# Fitting a minibinder to a bacterial ASCH domain

A methionine on one of the target's helices has binder gathered all around it, with greasy side chains against its own and a hydrogen bond to its backbone. The target is a bacterial ASCH domain-containing protein, and the binder is a 63-residue helical miniprotein. Every structure and every effect on binding described here comes from computer prediction, with nothing measured.

Target: MVSIARLPFLHGRSSVLVYNDRSAILSSFWKLVIMSQYPEKTCSIDRLIRHPKLIETAKSGVKTQQRRDGVYAWPGEVFELDGTAFVVTDLQRERLGDMTDEHAKAEGYPNLESYRALILSMHPGMTWEPEHLVWVHSFKIKQDD

Starting binder: QRPRGFLDGAFELMEFLDKLKSKKTAAEKRALIRELREKDPELYAYATPNPEFQRIAAALERQ

Predicted complex (target, then binder):
Amino acid sequence: MVSIARLPFLHGRSSVLVYNDRSAILSSFWKLVIMSQYPEKTCSIDRLIRHPKLIETAKSGVKTQQRRDGVYAWPGEVFELDGTAFVVTDLQRERLGDMTDEHAKAEGYPNLESYRALILSMHPGMTWEPEHLVWVHSFKIKQDD
Amino acid sequence: QRPRGFLDGAFELMEFLDKLKSKKTAAEKRALIRELREKDPELYAYATPNPEFQRIAAALERQ
């Protein structure tokens, strides 16, 4: 607990009490609210996208989503891919069985068939289970300034 | 459910295979496989039945 002069109010309640530390306190509060809305991460955000071809499709603006089994990032987080900054804009849970060609294009693949075929090719005997739930990380190039 | 998640395993193996193929020497490839085995044994186990991994590993045995 910080000093009483900095704690008894939230955004917009009293400007006198937060004139110099208001931004830091509000930022910490929103981080706590964000964390309570989403599951804990199972891996770090710097592992979200590491394949060079997928990085290039993200930097071009074509790839706007990355599916993972777990949560790697929360909305509002910033990450870099080869010097380009991105911001996570959404986190949704989706079934594999609900994927469309448009979802595959957002992943940076030409269509669902090519996305599915690549995933299945990585491990012999793997099956595409339509009830399998994944976390969809949506993102865009960060617009500074 | 799985030792490595369904998508996570696939994407991580894709990343590893591309990195492995980008190395120019057998010594560099062997070092990378050793590092995987030591630092991420679950992904290593996920990789061993993969045909591309097996092809590369077999080629390294002949050198």
């Amino acid at each position: 607990m910080v000093s009483i002069a900095r704690l008894p109010f939230l955004h917009g309640r009293s400007s006198v009490l937060v004139y110099n530390d208001r931004s830091a306190i509000l930022s910490s509060f929103w981080k706590l609210v964000i964390m309570s809305q989403y599951p804990e991460k199972t891996c770090s955000i710097d592992r979200l996208i590491r394949h060079p071809k997928l990085i290039e499709t993200a930097k071009s603006g074509v790839k706007t989503q990355q599916r993972r089994d777990g949560v790697y990032a929360w909305p509002g987080e910033v990450f870099e891919l080869d010097g380009t900054a991105f911001v996570v804009t959404d986190l949704q849970r989706e079934r594999l069985g609900d994927m469309t060609d448009e979802h595959a294009k957002a992943e940076g693949y030409p269509n669902l068939e090519s996305y599915r075929a690549l995933i299945l090719s990585m491990h012999p005997g793997m099956t595409w289970e339509p009830e399998h739930l994944v976390w969809v990380h949506s993102f865009k190039i960060k617009q500074d300034d | 459910q799985r030792p490595r998640g369904f998508l996570d395993g696939a994407f991580e193996l894709m990343e590893f295979l591309d990195k492995l193929k980008s190395k120019k020497t057998a010594a560099e490839k062997r070092a990378l496989i050793r590092e995987l085995r030591e630092k991420d044994p679950e992904l290593y186990a996920y990789a061993t039945p993969n045909p591309e991994f097996q092809r590369i590993a077999a080629a390294l045995e002949r050198q």

That methionine is the target's M122. The binder's first helix runs past it and the neighboring I119, and also meets the target's R68, D69 and H51. Each trial mutates the template, meaning the best design so far, and is compared with it.

## Trial 1: D18Y

The binder's D18, on the first helix, rests against the target's H51 and hydrogen bonds to it. D18Y is evaluated for its effect on binding, and the computed call is favorable.

Tyrosine gives up the hydrogen bond but lies across the target's H51, P52 and K53. A ring and a proline offer nonpolar surface, which probably suits an uncharged side chain better than a carboxylate. D18Y joins the template.

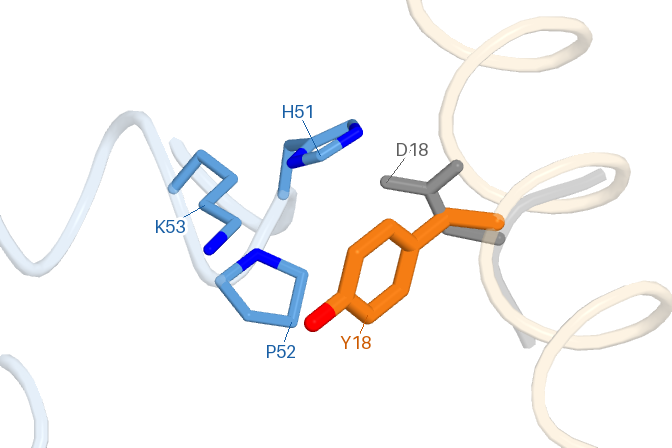
D18Y beside the target's H51, P52 and K53, with the old side chain in gray, the new one in orange and target residues in blue. These views use one predicted model apiece and draw its polar contacts as dashes; some don't hold up in repeat predictions, and the text doesn't count them.

## Trial 2: R2Q, R4Y, L7A

The binder's R2 and R4, in the opening loop, have no lasting contact with the target. Its L7 nestles among the target's R67, R68, I119 and V134, with a backbone hydrogen bond to D69. With R2Q, R4Y and L7A, predicted binding comes out far weaker than for the template.

The variant cannot be placed reliably on the target. L7A is the natural suspect, since alanine would leave the leucine's pocket mostly empty, but the mutations are not separated. The template stands.

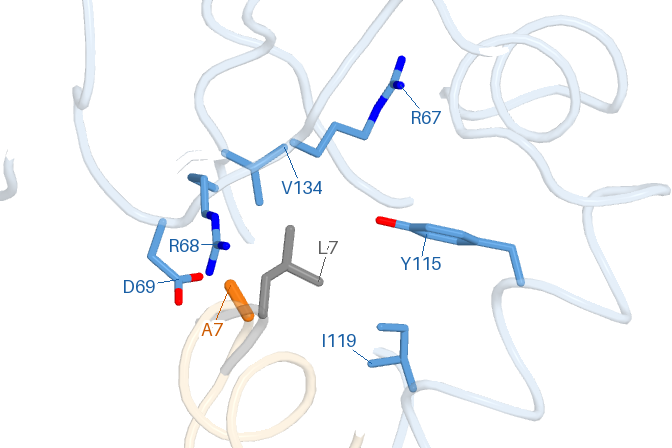
L7A near the target's R67, R68, I119 and V134, with the variant laid onto the template's pose.

## Trial 3: Y18V

The binder's Y18 covers the target's H51, P52 and K53. Y18V is predicted to make little difference to binding.

Valine keeps H51 and P52 but falls short of K53, while other contacts shift around the target's M122 and H123. Reaching K53 appears optional, and a small nonpolar group can serve here. Tyrosine stays.

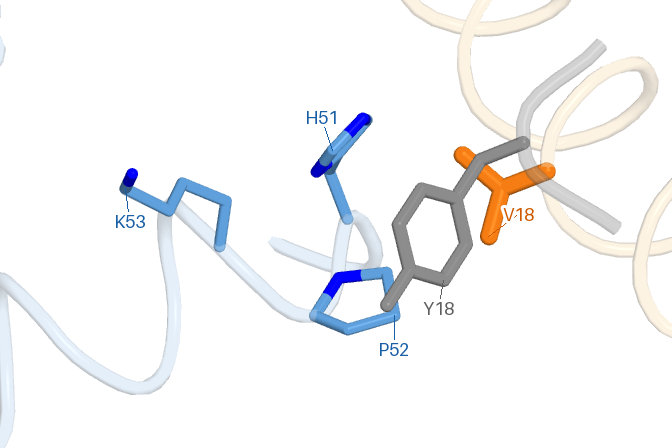
Y18V with the target's H51, P52 and K53.

## Trial 4: F6P, Y46F

At the start of the first helix, the binder's F6 touches a broad patch including the target's L96, I119, L120, M126, W128 and H132. Its Y46, on the third helix, makes no steady contact in this template. With F6P and Y46F in place, modelled binding is stronger.

Proline retains only H132. However, F46 now leans on the target's H123, the binder's P49 meets H123 and P124, and its N50 hydrogen bonds to the backbone of M122. Proline often suits the first turn of a helix, and a less polar ring may sit better against H123, but neither mutation can be credited alone. Both are carried forward.

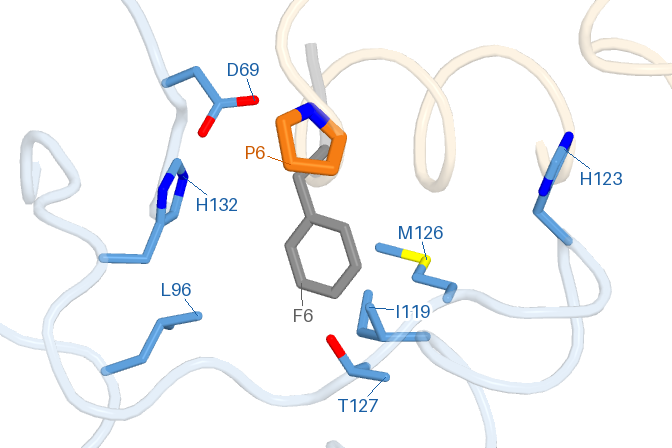
F6P among the target's L96, I119, H123, M126 and H132.

## Trial 5: D8E

The binder's D8 forms a salt bridge with the target's R68 and hydrogen bonds to Y72 and the backbone of D69. D8E is assessed, and the prediction for binding is unfavorable.

Glutamate keeps the hydrogen bonds but loses the salt bridge. The binder's L7 also slips off R67 and R68, and its F11 off L54. The charge is unchanged, so the extra methylene probably just fails to fit this tight polar spot. The template keeps aspartate.

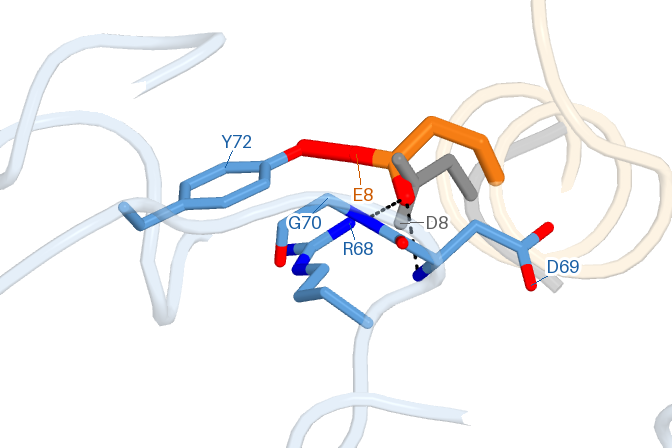
D8E beside the target's R68, D69, G70 and Y72.

## Trial 6: L13I

The binder's L13 sits against the target's M122. With L13I, computed binding comes out about equal to the template's.

Isoleucine holds M122 and adds H123, while the binder's A10 and P49 let go of those residues, respectively. The methionine seems to accept different shapes of aliphatic neighbor. The mutation is not kept.

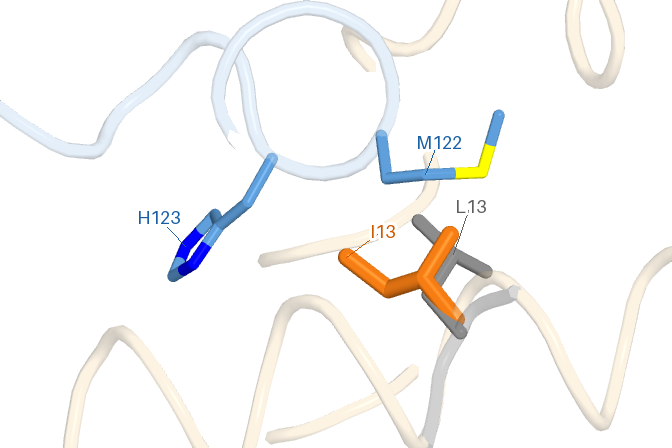
L13I with the target's M122 and H123.

## Trial 7: F11H, K23A, R62A

The binder's F11 lies among the target's L54, R68, Y115 and I119, whereas its K23 and R62 have no regular partners on the target. Together, F11H, K23A and R62A probably make no difference to binding, going by the model.

Histidine stays against R68, leaves the others and hydrogen bonds to the target's Q66. Neither alanine engages. A polar bond may be making up for lost packing. The template is unchanged.

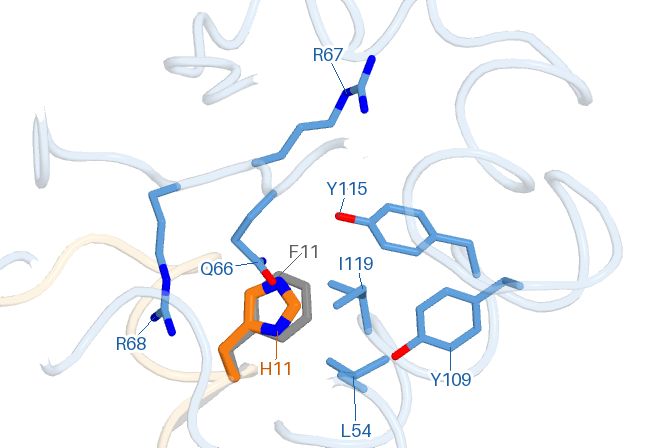
F11H among the target's L54, Q66, R68, Y115 and I119.

## Trial 8: L7N, P49A

The binder's L7 fills the pocket by the target's I119 and V134, and its P49, in a loop, rests on H123 and P124. With L7N and P49A in place, binding is predicted to be far weaker.

No trustworthy pose emerges. Asparagine is close to leucine in size, but burying its amide against nonpolar side chains is likely to be costly. P49A could contribute too, and both mutations are dropped.

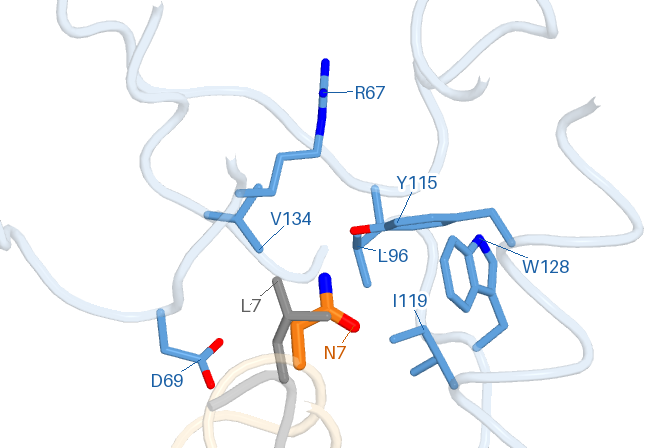
L7N near the target's R67, D69, I119 and V134, with the variant superimposed on the template's pose.

## Trial 9: G9L, E12D, K39E

The binder's E12 makes a salt bridge with the target's R47, while its G9 and K39 make no steady contact. G9L, E12D and K39E are evaluated together, and the computed call on binding is favorable.

D12 pairs with both R47 and R68, as the binder's E15 gives up its own bridge to R68. L9 and E39 stay clear of the target, though replacing glycine may steady the first helix, and a more negative binder may suit these arginines. The credit cannot be divided, and all three enter the template.

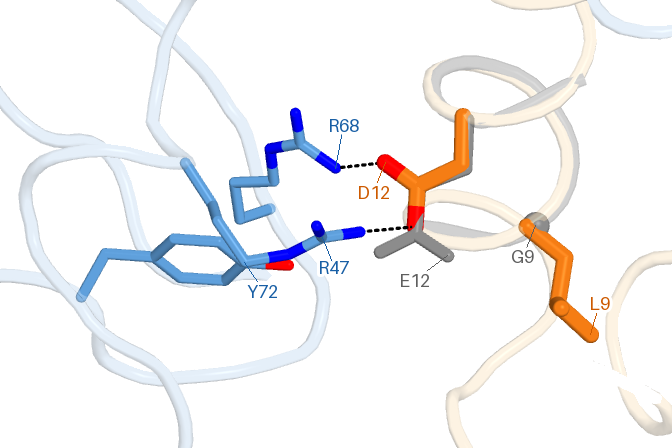
E12D and G9L with the target's R47, R68 and Y72.

## Trial 10: Y18L, F46Q

The binder's Y18 spans the target's H51 to K53. Its F46 now touches M122 and H123, with a backbone hydrogen bond to the latter. With Y18L and F46Q, predicted binding comes out weaker.

Leucine keeps H51 and P52. Glutamine hydrogen bonds to H123 but leaves M122, and the binder's P49 loses H123. Since valine was tolerated at 18, losing the ring at 46 is the likelier cause. Neither mutation is adopted.

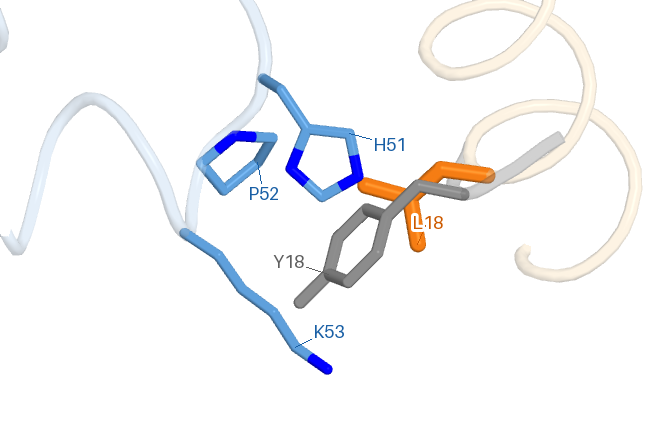
Y18L against the target's H51, P52 and K53.

## Trial 11: L7K, F46R, N50T

The binder's L7 occupies its pocket, F46 lies on the target's M122 and H123, and N50 hydrogen bonds to the M122 backbone. L7K, F46R and N50T are expected to impair binding severely.

Lysine abandons the pocket for the target's L96, M126 and H132. R46 only grazes the target, and T50 and P49 lose hold of it. A charge is presumably unwelcome in the leucine's place, but both parts of the interface suffer at once, so the blame may be shared. The template stays as it is.

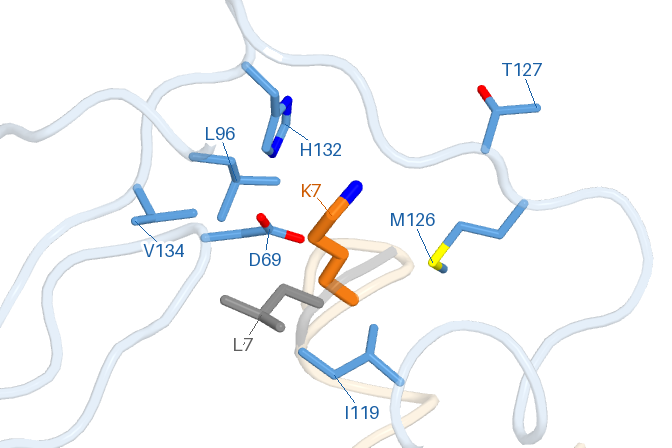
L7K with the target's L96, I119, M126, H132 and V134.

## Trial 12: F11Y, L13V

The binder's F11 contacts the target's L54, Y115 and I119, and its L13 contacts M122. With F11Y and L13V in place, modelled binding is about the same as for the template.

Tyrosine keeps that packing and adds hydrogen bonds to the target's Q66, E107 and Y115, and valine still reaches M122. The new bonds may merely repay the cost of taking a hydroxyl out of water. Neither change is carried forward.

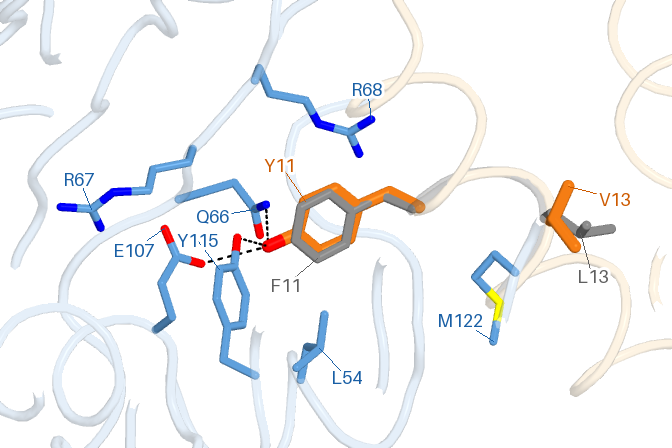
F11Y and L13V with the target's L54, Q66, E107, Y115 and M122.

## Trial 13: Y18H, A27G, E35R

The binder's Y18 rests on the target's H51, P52 and K53, while its A27 and E35, on the second helix, have no stable contacts. For Y18H, A27G and E35R, the predicted effect on binding is neutral.

Histidine covers H51 and P52, and G27 and R35 remain uninvolved. As with valine, missing K53 seems to cost little. The template holds.

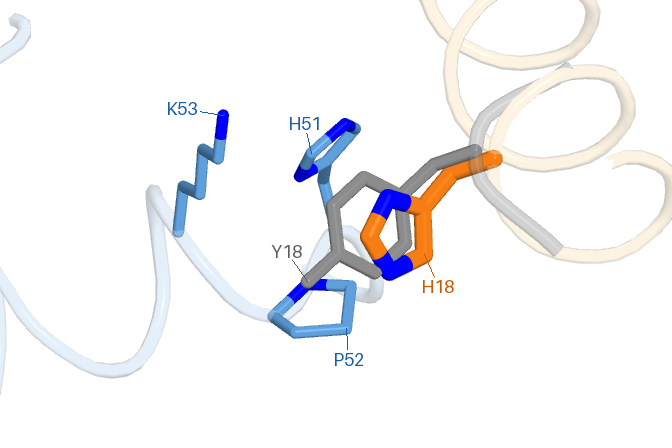
Y18H next to the target's H51, P52 and K53.

## Trial 14: P49S

The binder's P49 lies against the target's H123 and P124. With P49S, computed binding comes out level with the template's.

Serine touches the same residues, so the proline ring appears dispensable. That points toward L7N as the problem in trial 8, although alanine at 49 is not tested alone. Proline remains.

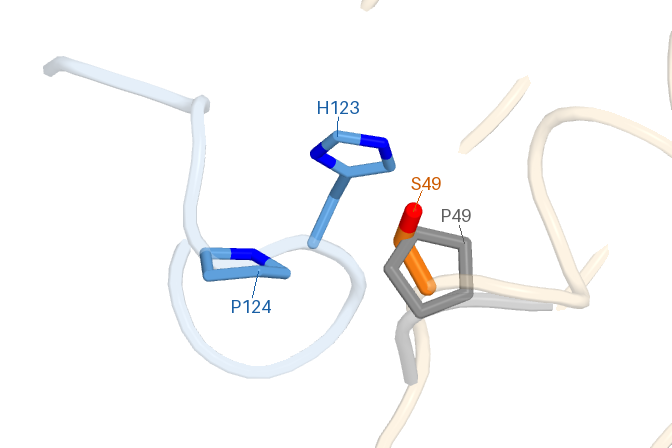
P49S beside the target's H123 and P124.

## Trial 15: D8L, L13V, E15D

The binder's D8 bonds with the target's R68, Y72 and the backbone of D69 and G70. Its L13 touches M122, and its E15 lies along R50 and H51, with a salt bridge to R50. D8L, L13V and E15D are predicted to weaken binding greatly.

L8 retains only Y72 and a bond from its backbone to D69. D15 hydrogen bonds to the H51 backbone but loses the R50 bridge, and the binder's D12 loses R68. V13, tolerated in trial 12, still meets M122, so the broken polar network is the likely cause. All three are discarded.

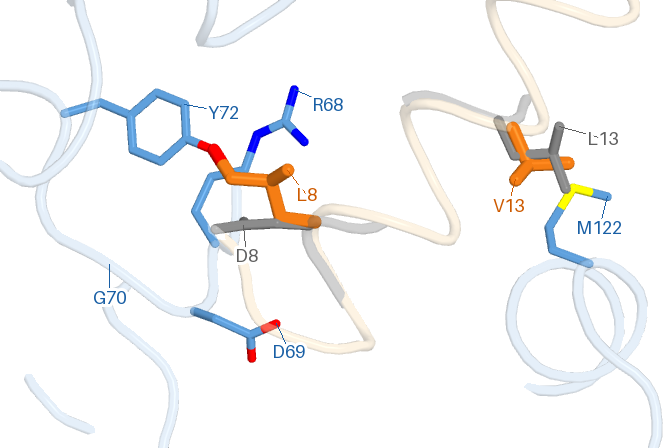
D8L and L13V with the target's R68, D69, G70, Y72 and M122.

## Trial 16: Y18R, F46R

The binder's Y18 covers the target's H51 to K53, and its F46 sits on M122 and H123. With Y18R and F46R in place, predicted binding is weaker.

R18 keeps H51 and P52, and R46 keeps only H123. The binder's P49 comes off the target, and its E15 loses the bridge to R50. Positive charge near R50 and K53 may hurt, as may losing the ring at 46. The template is retained.

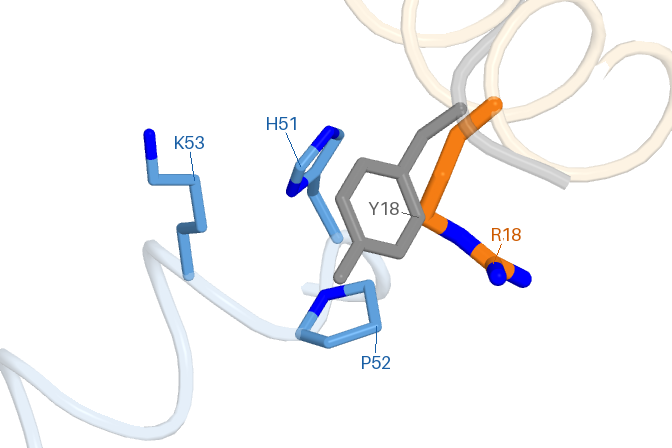
Y18R with the target's H51, P52 and K53.

## What this target wants

The best design is the template from trial 9, carrying F6P, G9L, E12D, D18Y, K39E and Y46F. It has a confidently modelled interface and is predicted to bind far better than the starting binder.

Final binder: QRPRGPLDLAFDLMEFLYKLKSKKTAAEKRALIRELREEDPELYAFATPNPEFQRIAAALERQ

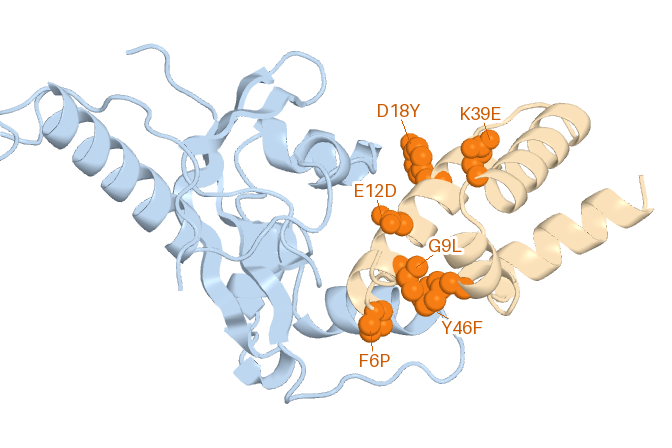
The final complex, with the target in pale blue, the binder in pale orange and side chains that differ from the start as orange spheres.

The predictions favor leucine at binder position 7, in the pocket by the target's I119 and V134. Every variant with a small, polar or charged replacement fares far worse, though each carries other mutations. They also favor aspartate at 8, where even glutamate falls short, and acids at 12 and 15 facing the target's R47, R68 and R50.

Around the target's M122, the favored design is nonpolar, with A10, L13, M14, L17 and F46, plus N50 bonding to the backbone. Position 18 does well with tyrosine over H51 and P52, and about as well with valine or histidine. Position 11 accepts several rings, 13 takes other branched aliphatics, 49 takes serine, and 6 needs no large aromatic.

The changes to avoid, on these predictions, are emptying or charging the leucine pocket, disturbing the acids that face the arginines, putting aspartate at 18, and probably trading the ring at 46 for a flexible polar side chain.